Biochemist: The target is a Myb-like domain-containing protein from Eurotiales: MAHGRTWTLDQMIYLVVMKLASSYGWKRVAEAFRARFDSPATHKDVESKFNKDLKKSKIHQIVVDWMEAQIIPEDDPDGVCILLDALMMIGEIPLEDRLA

The starting nanobody, numbered sequentially like the target, is: EVQLVESGGGLVQPGGSLRLSCAASGRTEYIKDAGWFRQAPGKGRELVASIRWSSGNTYYPDSVEGRFTISRDNAKRMVYLQMNSLRAEDTAVYYCAAPARFPDGSRYPYWGQGTQVTVSS

Predicted complex (target, then binder):
């Protein structure tokens, strides 16, 4: 951990969204992340967090399920809120850089 | 504590237009975003548009991109869905949803009762 801070839910959702739904590489994902959250996280920090923790997370599964089949986790209120936040973060990606 | 009321649904011919409204009332200070979902008979709910309350940033899936427009009026706590070039496959119950983000970190999605849109010749 480059700065010892915990990762918030919003940060984790954003990182998953930027990796899965944008054309950006890790350096540009990290730039966007730092600007959005006023965070000192490096591109190695965000890549490590994604690969070690987020690729197998509920957040990742929700976003993948929606991108692949537009599945909404209707019986999971917390999951629906995660998906709504993710979809709005996708909308913040410039259209030319957006994969979803 | 939060109520969402949709209006504006109805019967329309293919190629026509409708405008849906969602009025938010009650303790809305914890709501930061809104979205429109739809559910056709025998199918699950799908997102058709979303908007960030503060910034106005929007999102649309491919199935409605270029045909539907979400907008908001922050002073009136209203969210709108303008639907143009309607097709039979747009027939569904349309729901307004507004996720809440509470100070304790919990989240809850509020839903309206739904409004029927029927596209038929």
């Amino acid at each position: 951990m480059a700065h010892g801070r915990t990762w918030t839910l919003d940060q984790m959702i954003y990182l998953v969204v930027m990796k899965l739904a944008s054309s950006y590489g890790w350096k540009r994902v990290a730039e966007a992340f730092r600007a959005r959250f006023d965070s000192p996280a490096t591109h190695k920090d965000v890549e490590s967090k994604f690969n070690k923790d987020l690729k197998k997370s509920k957040i990742h599964q929700i976003v993948v399920d929606w991108m692949e089949a537009q599945i909404i986790p209707e019986d999971d209120p917390d999951g629906v809120c995660i998906l709504l936040d993710a979809l709005m973060m996708i909308g913040e990606i410039p259209l030319e850089d957006r994969l979803a | 504590e939060v109520q969402l009321v949709e209006s504006g649904g109805g019967l329309v011919q293919p190629g026509g237009s409708l405008r849906l409204s969602c009025a938010a009332s009650g303790r809305t200070e914890y709501i930061k975003d809104a979205g429109w979902f739809r559910q056709a008979p025998g199918k699950g709910r799908e997102l058709v548009a979303s908007i960030r309350w503060s910034s106005g940033n929007t999102y649309y899936p491919d199935s409605v991109e270029g045909r539907f427009t979400i907008s908001r009026d922050n002073a009136k706590r209203m969210v709108y869905l303008q639907m143009n070039s309607l097709r039979a496959e747009d027939t569904a119950v349309y729901y307004c949803a507004a996720p809440a983000r509470f100070p304790d970190g919990s989240r809850y999605p509020y839903w309206g009762q739904g409004t029927q849109v029927t596209v038929s010749s």

Structural biologist: All the structures and binding effects here come from a prediction model, not from measurements at the bench.

Biochemist: What does S50→Y do in the nanobody's CDR2?

Structural biologist: It ranks about level with the start, which remains the working design. Serine already touches the target's M88, and the larger tyrosine also reaches L84. The ring fits against this hydrophobic helical surface but brings no evident gain.

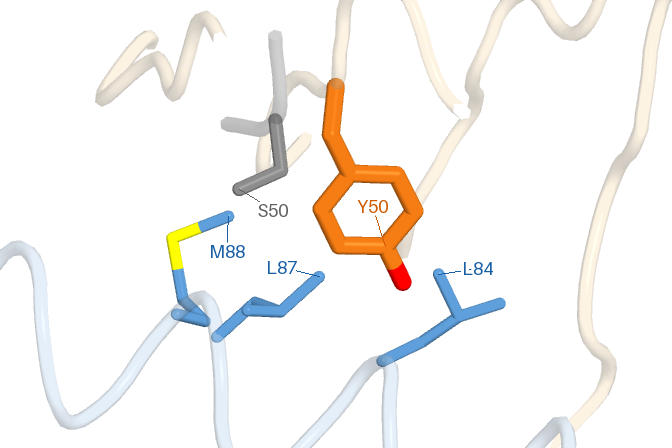
S50→Y beside target L84, L87 and M88, with the old side chain gray, the new one orange and target residues blue. Throughout, dashed lines are the polar contacts of just the one model drawn; a bond that most other predictions lack is treated as absent in the text.

Biochemist: And R101→G, in CDR3?

Structural biologist: Predicted binding hardly moves, so arginine stays. Glycine gives up the salt bridges to the target's D10 and D85, and binder S50 leaves target M88. However, the binder's K32 now pairs with those same aspartates, so one positive side chain may be covering for another.

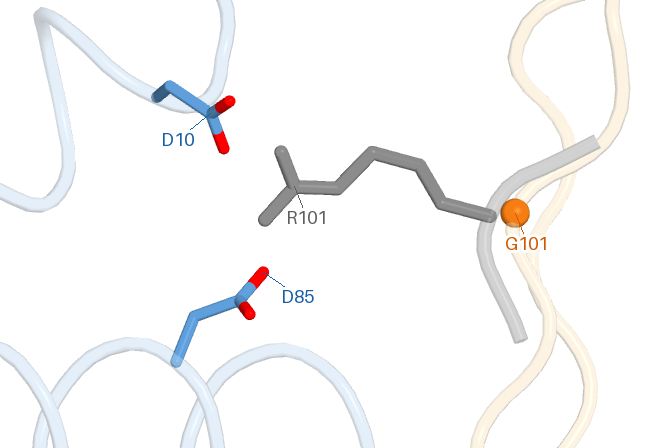
R101→G with target D10 and D85.

Biochemist: Suppose Y59→M in CDR2 comes together with R101→K.

Structural biologist: The calculation has no real preference, and neither change is kept. Tyrosine lies against the target's W66, L87, I90 and G91, whereas methionine finds no stable partner. Lysine holds the salt bridge to target D10 but not to D85. Framework F37 gains contact with target L87, which may offset some of the loss.

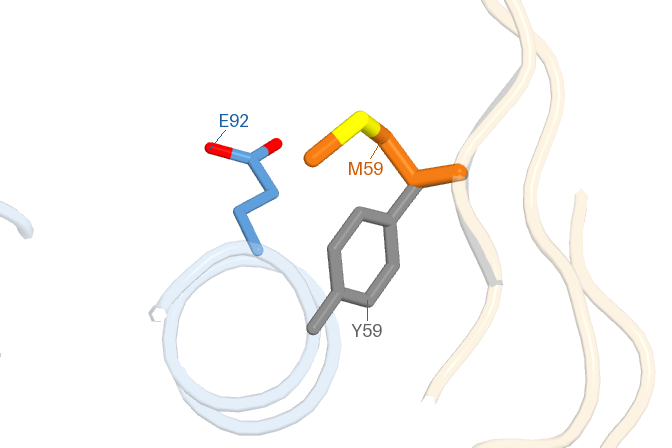
Y59→M near target E92, with the old binder laid onto the new pose.

Biochemist: How about Y59→I with R107→K in CDR3?

Structural biologist: That mutant ranks lower and is dropped. It replaces both the tyrosine ring and an arginine that touches the target's L9 and C81 while pairing with D10 and D85. The model cannot place this binder reliably, so there are no new contacts to interpret, and neither change can be blamed alone.

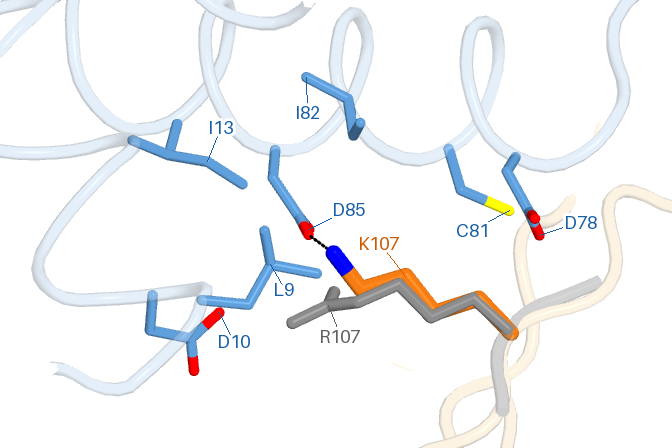
R107→K with target L9, D10, C81 and D85 among the surrounding residues.

Biochemist: What happens with R52→Y in CDR2?

Structural biologist: It is expected neither to help nor to hurt, and we keep arginine. The change removes a positive charge close to the target's R36 and sets a ring against M88. Both look useful, but binder Y59 loses touch with target L87, so the effects may cancel.

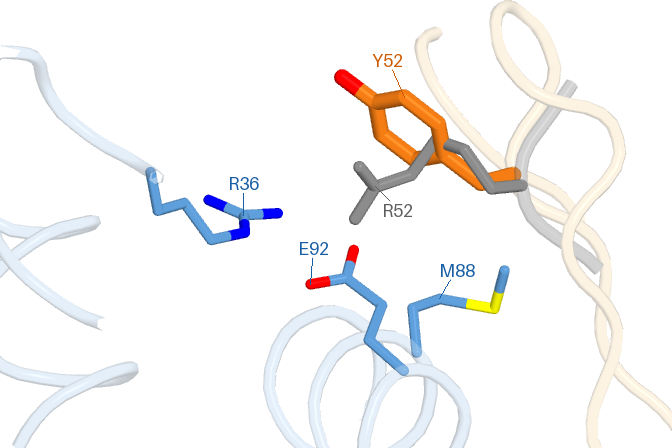
R52→Y with target R36, M88 and E92.

Biochemist: And R107→Q by itself?

Structural biologist: The ranking is essentially unchanged, as is the working design. Glutamine stays against the target's C81 and hydrogen-bonds to D78, giving up L9 and the salt bridges to D10 and D85. Binder S50 also leaves target M88. A neutral polar group apparently suffices on this acidic surface.

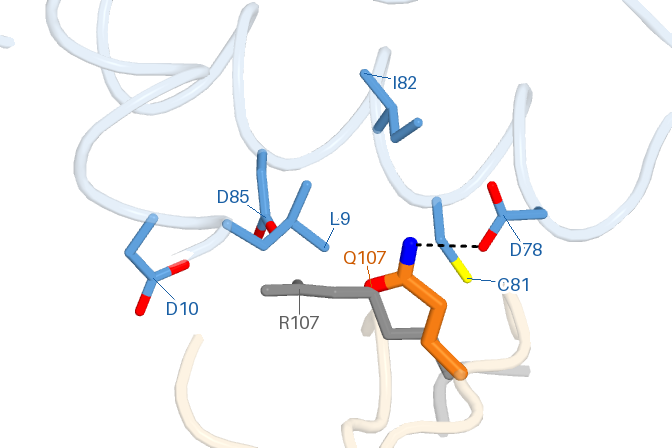
R107→Q with nearby target residues including L9, D10, D78, C81 and D85.

Biochemist: What about P109→L, toward the end of CDR3?

Structural biologist: It is predicted to boost binding greatly, and this mutant becomes the working design. Leucine meets the target's P77, V80 and C81, just as proline does. My inference is that its longer, branched side chain fills this nonpolar patch better, though freeing the backbone from proline may also matter. The gain comes even though binder D33 and S50 lose target M88, and framework L47 loses target L87.

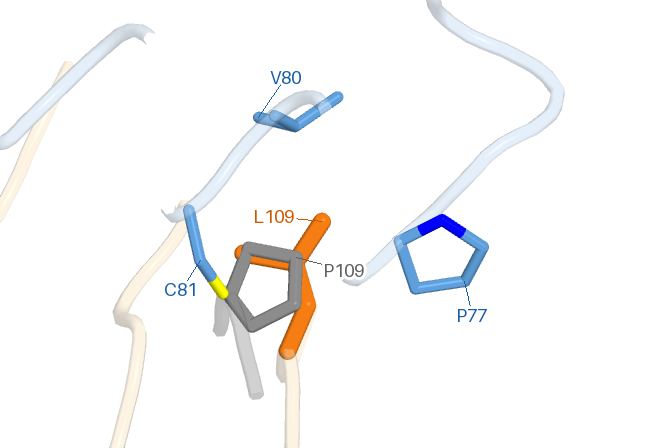
P109→L against target P77, V80 and C81.

Biochemist: How does P99→H, also in CDR3, fare on that background?

Structural biologist: The calculation favors it, so histidine joins L109 in the working design. Proline touches the target's C81 and L84, and histidine keeps only C81. Elsewhere, framework R45 gains contact with target I72, and binder R107 with target L9. The benefit may come from the loop settling differently, since histidine's own contacts do not explain it.

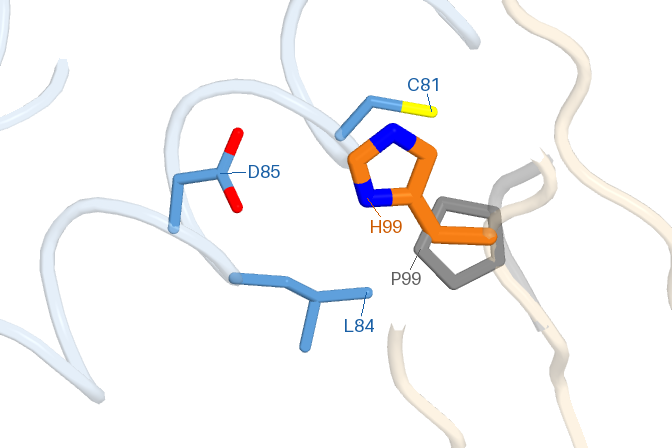
P99→H with target C81, L84 and D85.

Biochemist: What comes of D33→P in CDR1?

Structural biologist: This is expected to hurt badly, and aspartate stays. It sits near the target's D85, so removing its charge might seem attractive, yet the mutant has no trustworthy docked position. Proline restricts the backbone and lacks an amide hydrogen, which could disturb CDR1.

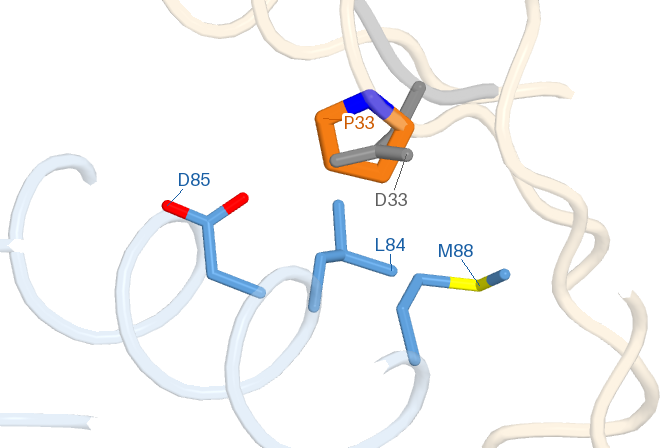
D33→P with target L84, D85 and M88.

Biochemist: And Y59→L?

Structural biologist: It ranks far lower and is discarded. In the working design, tyrosine touches the target's W66 and L87 and hydrogen-bonds to W66. Leucine still touches both and adds I90, but cannot form that bond. Losing a polar group may contribute, although the earlier mutant carrying methionine held level without one, so the size of the drop is not well explained.

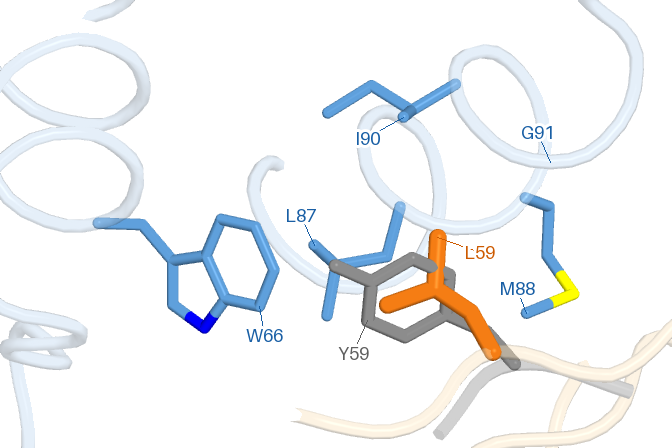
Y59→L among target W66, L87, M88, I90 and G91.

Biochemist: What does the model make of R107→W?

Structural biologist: It predicts diminished binding, so arginine is retained. In the working design, arginine touches the target's L9 and forms a salt bridge with D78. Tryptophan spreads over L9, C81 and I82 but loses the bridge. Since glutamine was tolerated earlier, I suspect this site suits a flexible polar side chain better than a bulky ring.

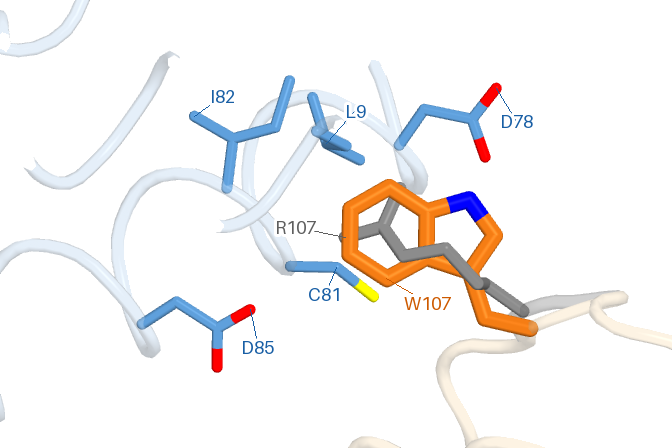
R107→W with target L9, D78, C81, I82 and D85.

Biochemist: Now take D33→P together with N57→I in CDR2.

Structural biologist: The pair is strongly disfavored by the calculation and is not adopted. Proline touches the target's L84, and isoleucine lies against E92, where asparagine only grazed M88. Binder F37 also gains target L84, and binder H99 hydrogen-bonds to D85. But binder K32 loses its salt bridges to target D10 and D85, and R45 leaves target I72. That fits a disturbed CDR1, given how proline fares alone, though isoleucine's share is unknown.

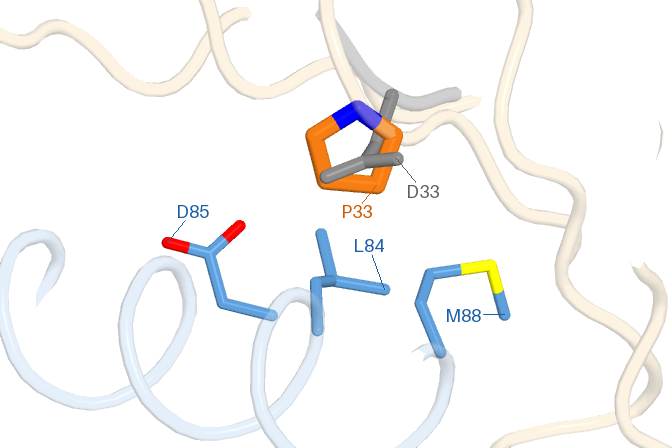
D33→P in the paired mutant, with target L84, D85 and M88.

Biochemist: Does Y108→H in CDR3 make a difference?

Structural biologist: It leaves the ranking about where it is, and tyrosine stays. Either ring only brushes the target's C81, so this position seems to contribute little directly.

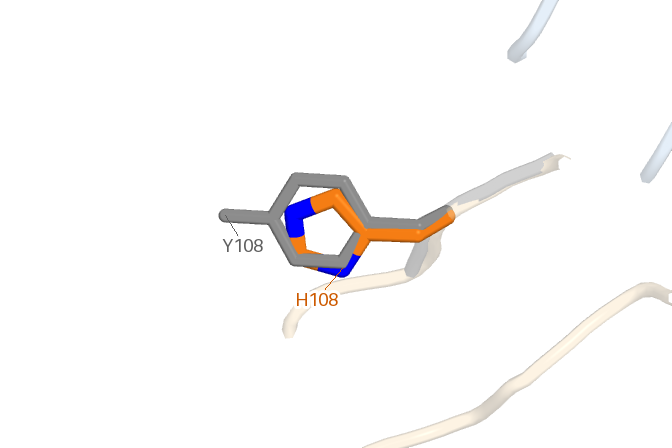
Y108→H, with no target residue close enough to be drawn.

Biochemist: And N57→D?

Structural biologist: No appreciable change in binding is predicted, so it is not carried forward. Like asparagine, aspartate is at the fringe, scarcely reaching the target's M88. Binder R45 loses target I72, and Y59 loses its hydrogen bond to target W66, which suggests that bond is not essential.

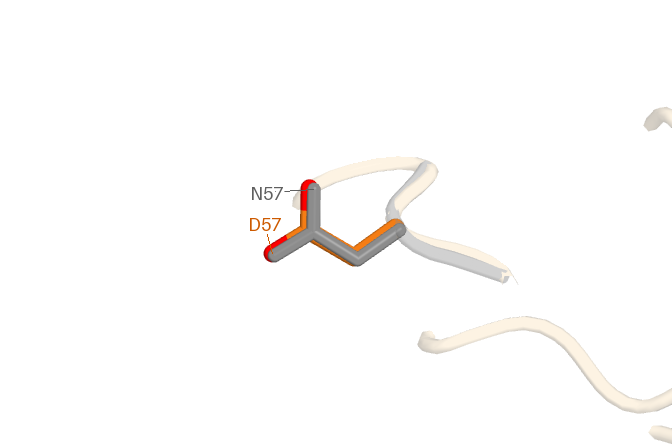
N57→D, with no target residue near enough to show.

Biochemist: What about L109→N?

Structural biologist: The calculation heavily disfavors it, and leucine remains. Its contacts with the target's P77, V80 and C81 give way to a complex too uncertain to interpret. Asparagine is similar in size but polar, which supports the idea that this patch needs a hydrophobic partner.

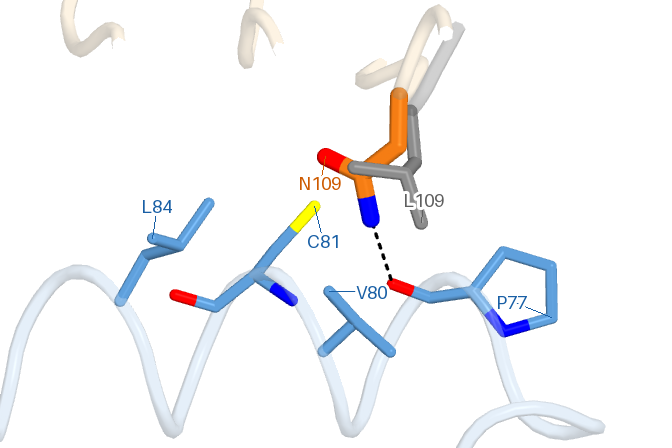
L109→N with target P77, V80, C81 and L84.

Biochemist: How does A34→V in CDR1 do alongside Y59→Q?

Structural biologist: Together they are expected to help, and both enter the working design. Neither alanine nor valine makes lasting contact with the target. Glutamine gives up tyrosine's contact and hydrogen bond with target W66, keeps L87 and adds M88. Binder D33 now touches target L84, and framework D62 gains a backbone hydrogen bond with target Q70. The binder may be seated slightly differently, but neither change is tried alone, so the credit cannot be divided.

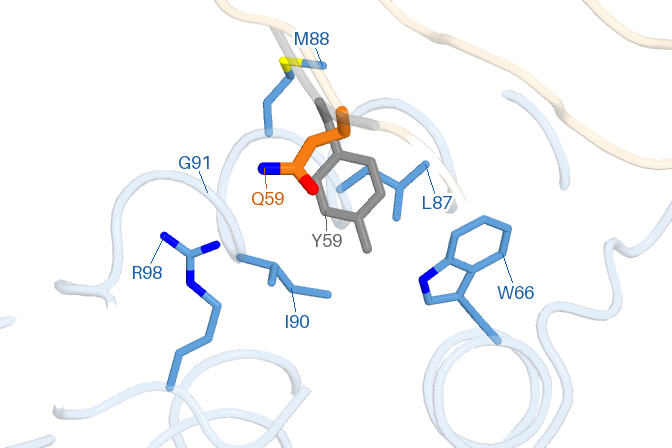
Y59→Q with target W66, L87 and M88 among the residues drawn.

Biochemist: And I51→V in CDR2 with L109→R?

Structural biologist: That combination is predicted to diminish binding sharply, and both changes are rejected. Isoleucine only skims the target's M88, while leucine covers P77, V80 and C81. The model finds no convincing arrangement for the mutant. A charge on that nonpolar patch is a plausible cause, in keeping with the asparagine result, but valine's effect is not isolated.

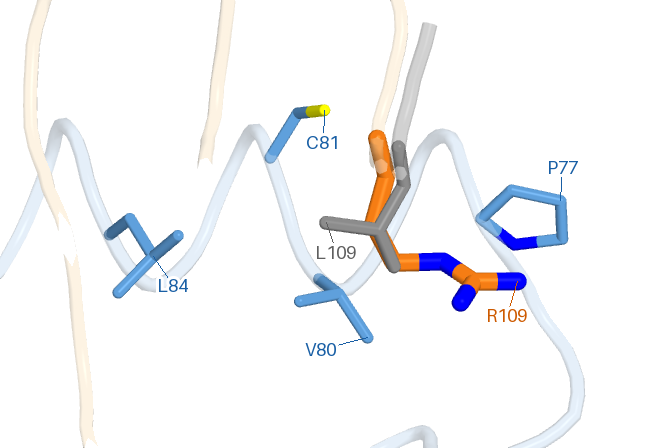
L109→R with target P77, V80, C81 and L84.

Biochemist: Which design comes out best overall?

Structural biologist: The one carrying A34→V, Y59→Q, P99→H and P109→L. It ranks far above the start, and its modelled interface is confident. Its sequence is: EVQLVESGGGLVQPGGSLRLSCAASGRTEYIKDVGWFRQAPGKGRELVASIRWSSGNTQYPDSVEGRFTISRDNAKRMVYLQMNSLRAEDTAVYYCAAHARFPDGSRYLYWGQGTQVTVSS

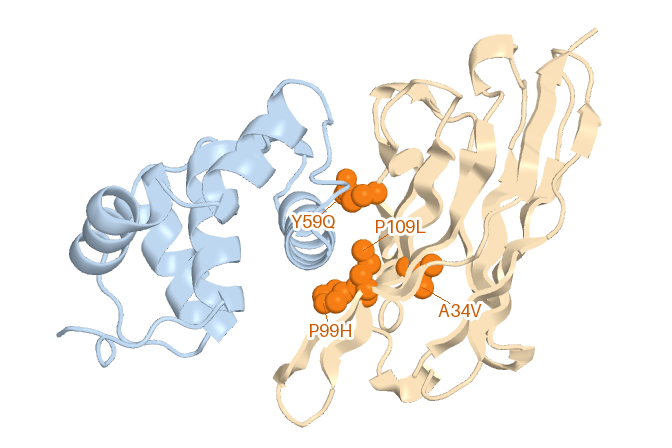
The final complex, with the target pale blue, the binder pale orange and side chains that differ from the start as orange spheres.

Biochemist: So what does this target want from a binder?

Structural biologist: Above all, the predictions favor a hydrophobic side chain at binder position 109, with leucine covering target P77, V80 and C81. Beside it, histidine is preferred to proline at 99, against target C81. The framework extends this surface: F37 meets target I72 and V80, R45 meets I72 and E74, and L47 and P61 meet W66, although none of these binder positions is varied.

The target's acidic D10 and D85 are met by positive side chains. In the final model, binder K32, R52, R101 and R107 all pair with D85, and R101 also with D10. The arginines look individually replaceable in the starting design, but 107 appears to prefer a flexible polar residue. Glutamine at 59, against target L87 and M88, is favored in combination with valine at 34.

The predictions argue against polar or charged residues at 109, proline at 33, leucine at 59 and tryptophan at 107. The changes tried singly at 50, 52, 57 and 108 make little difference, and touching more of the target does not by itself improve predicted binding.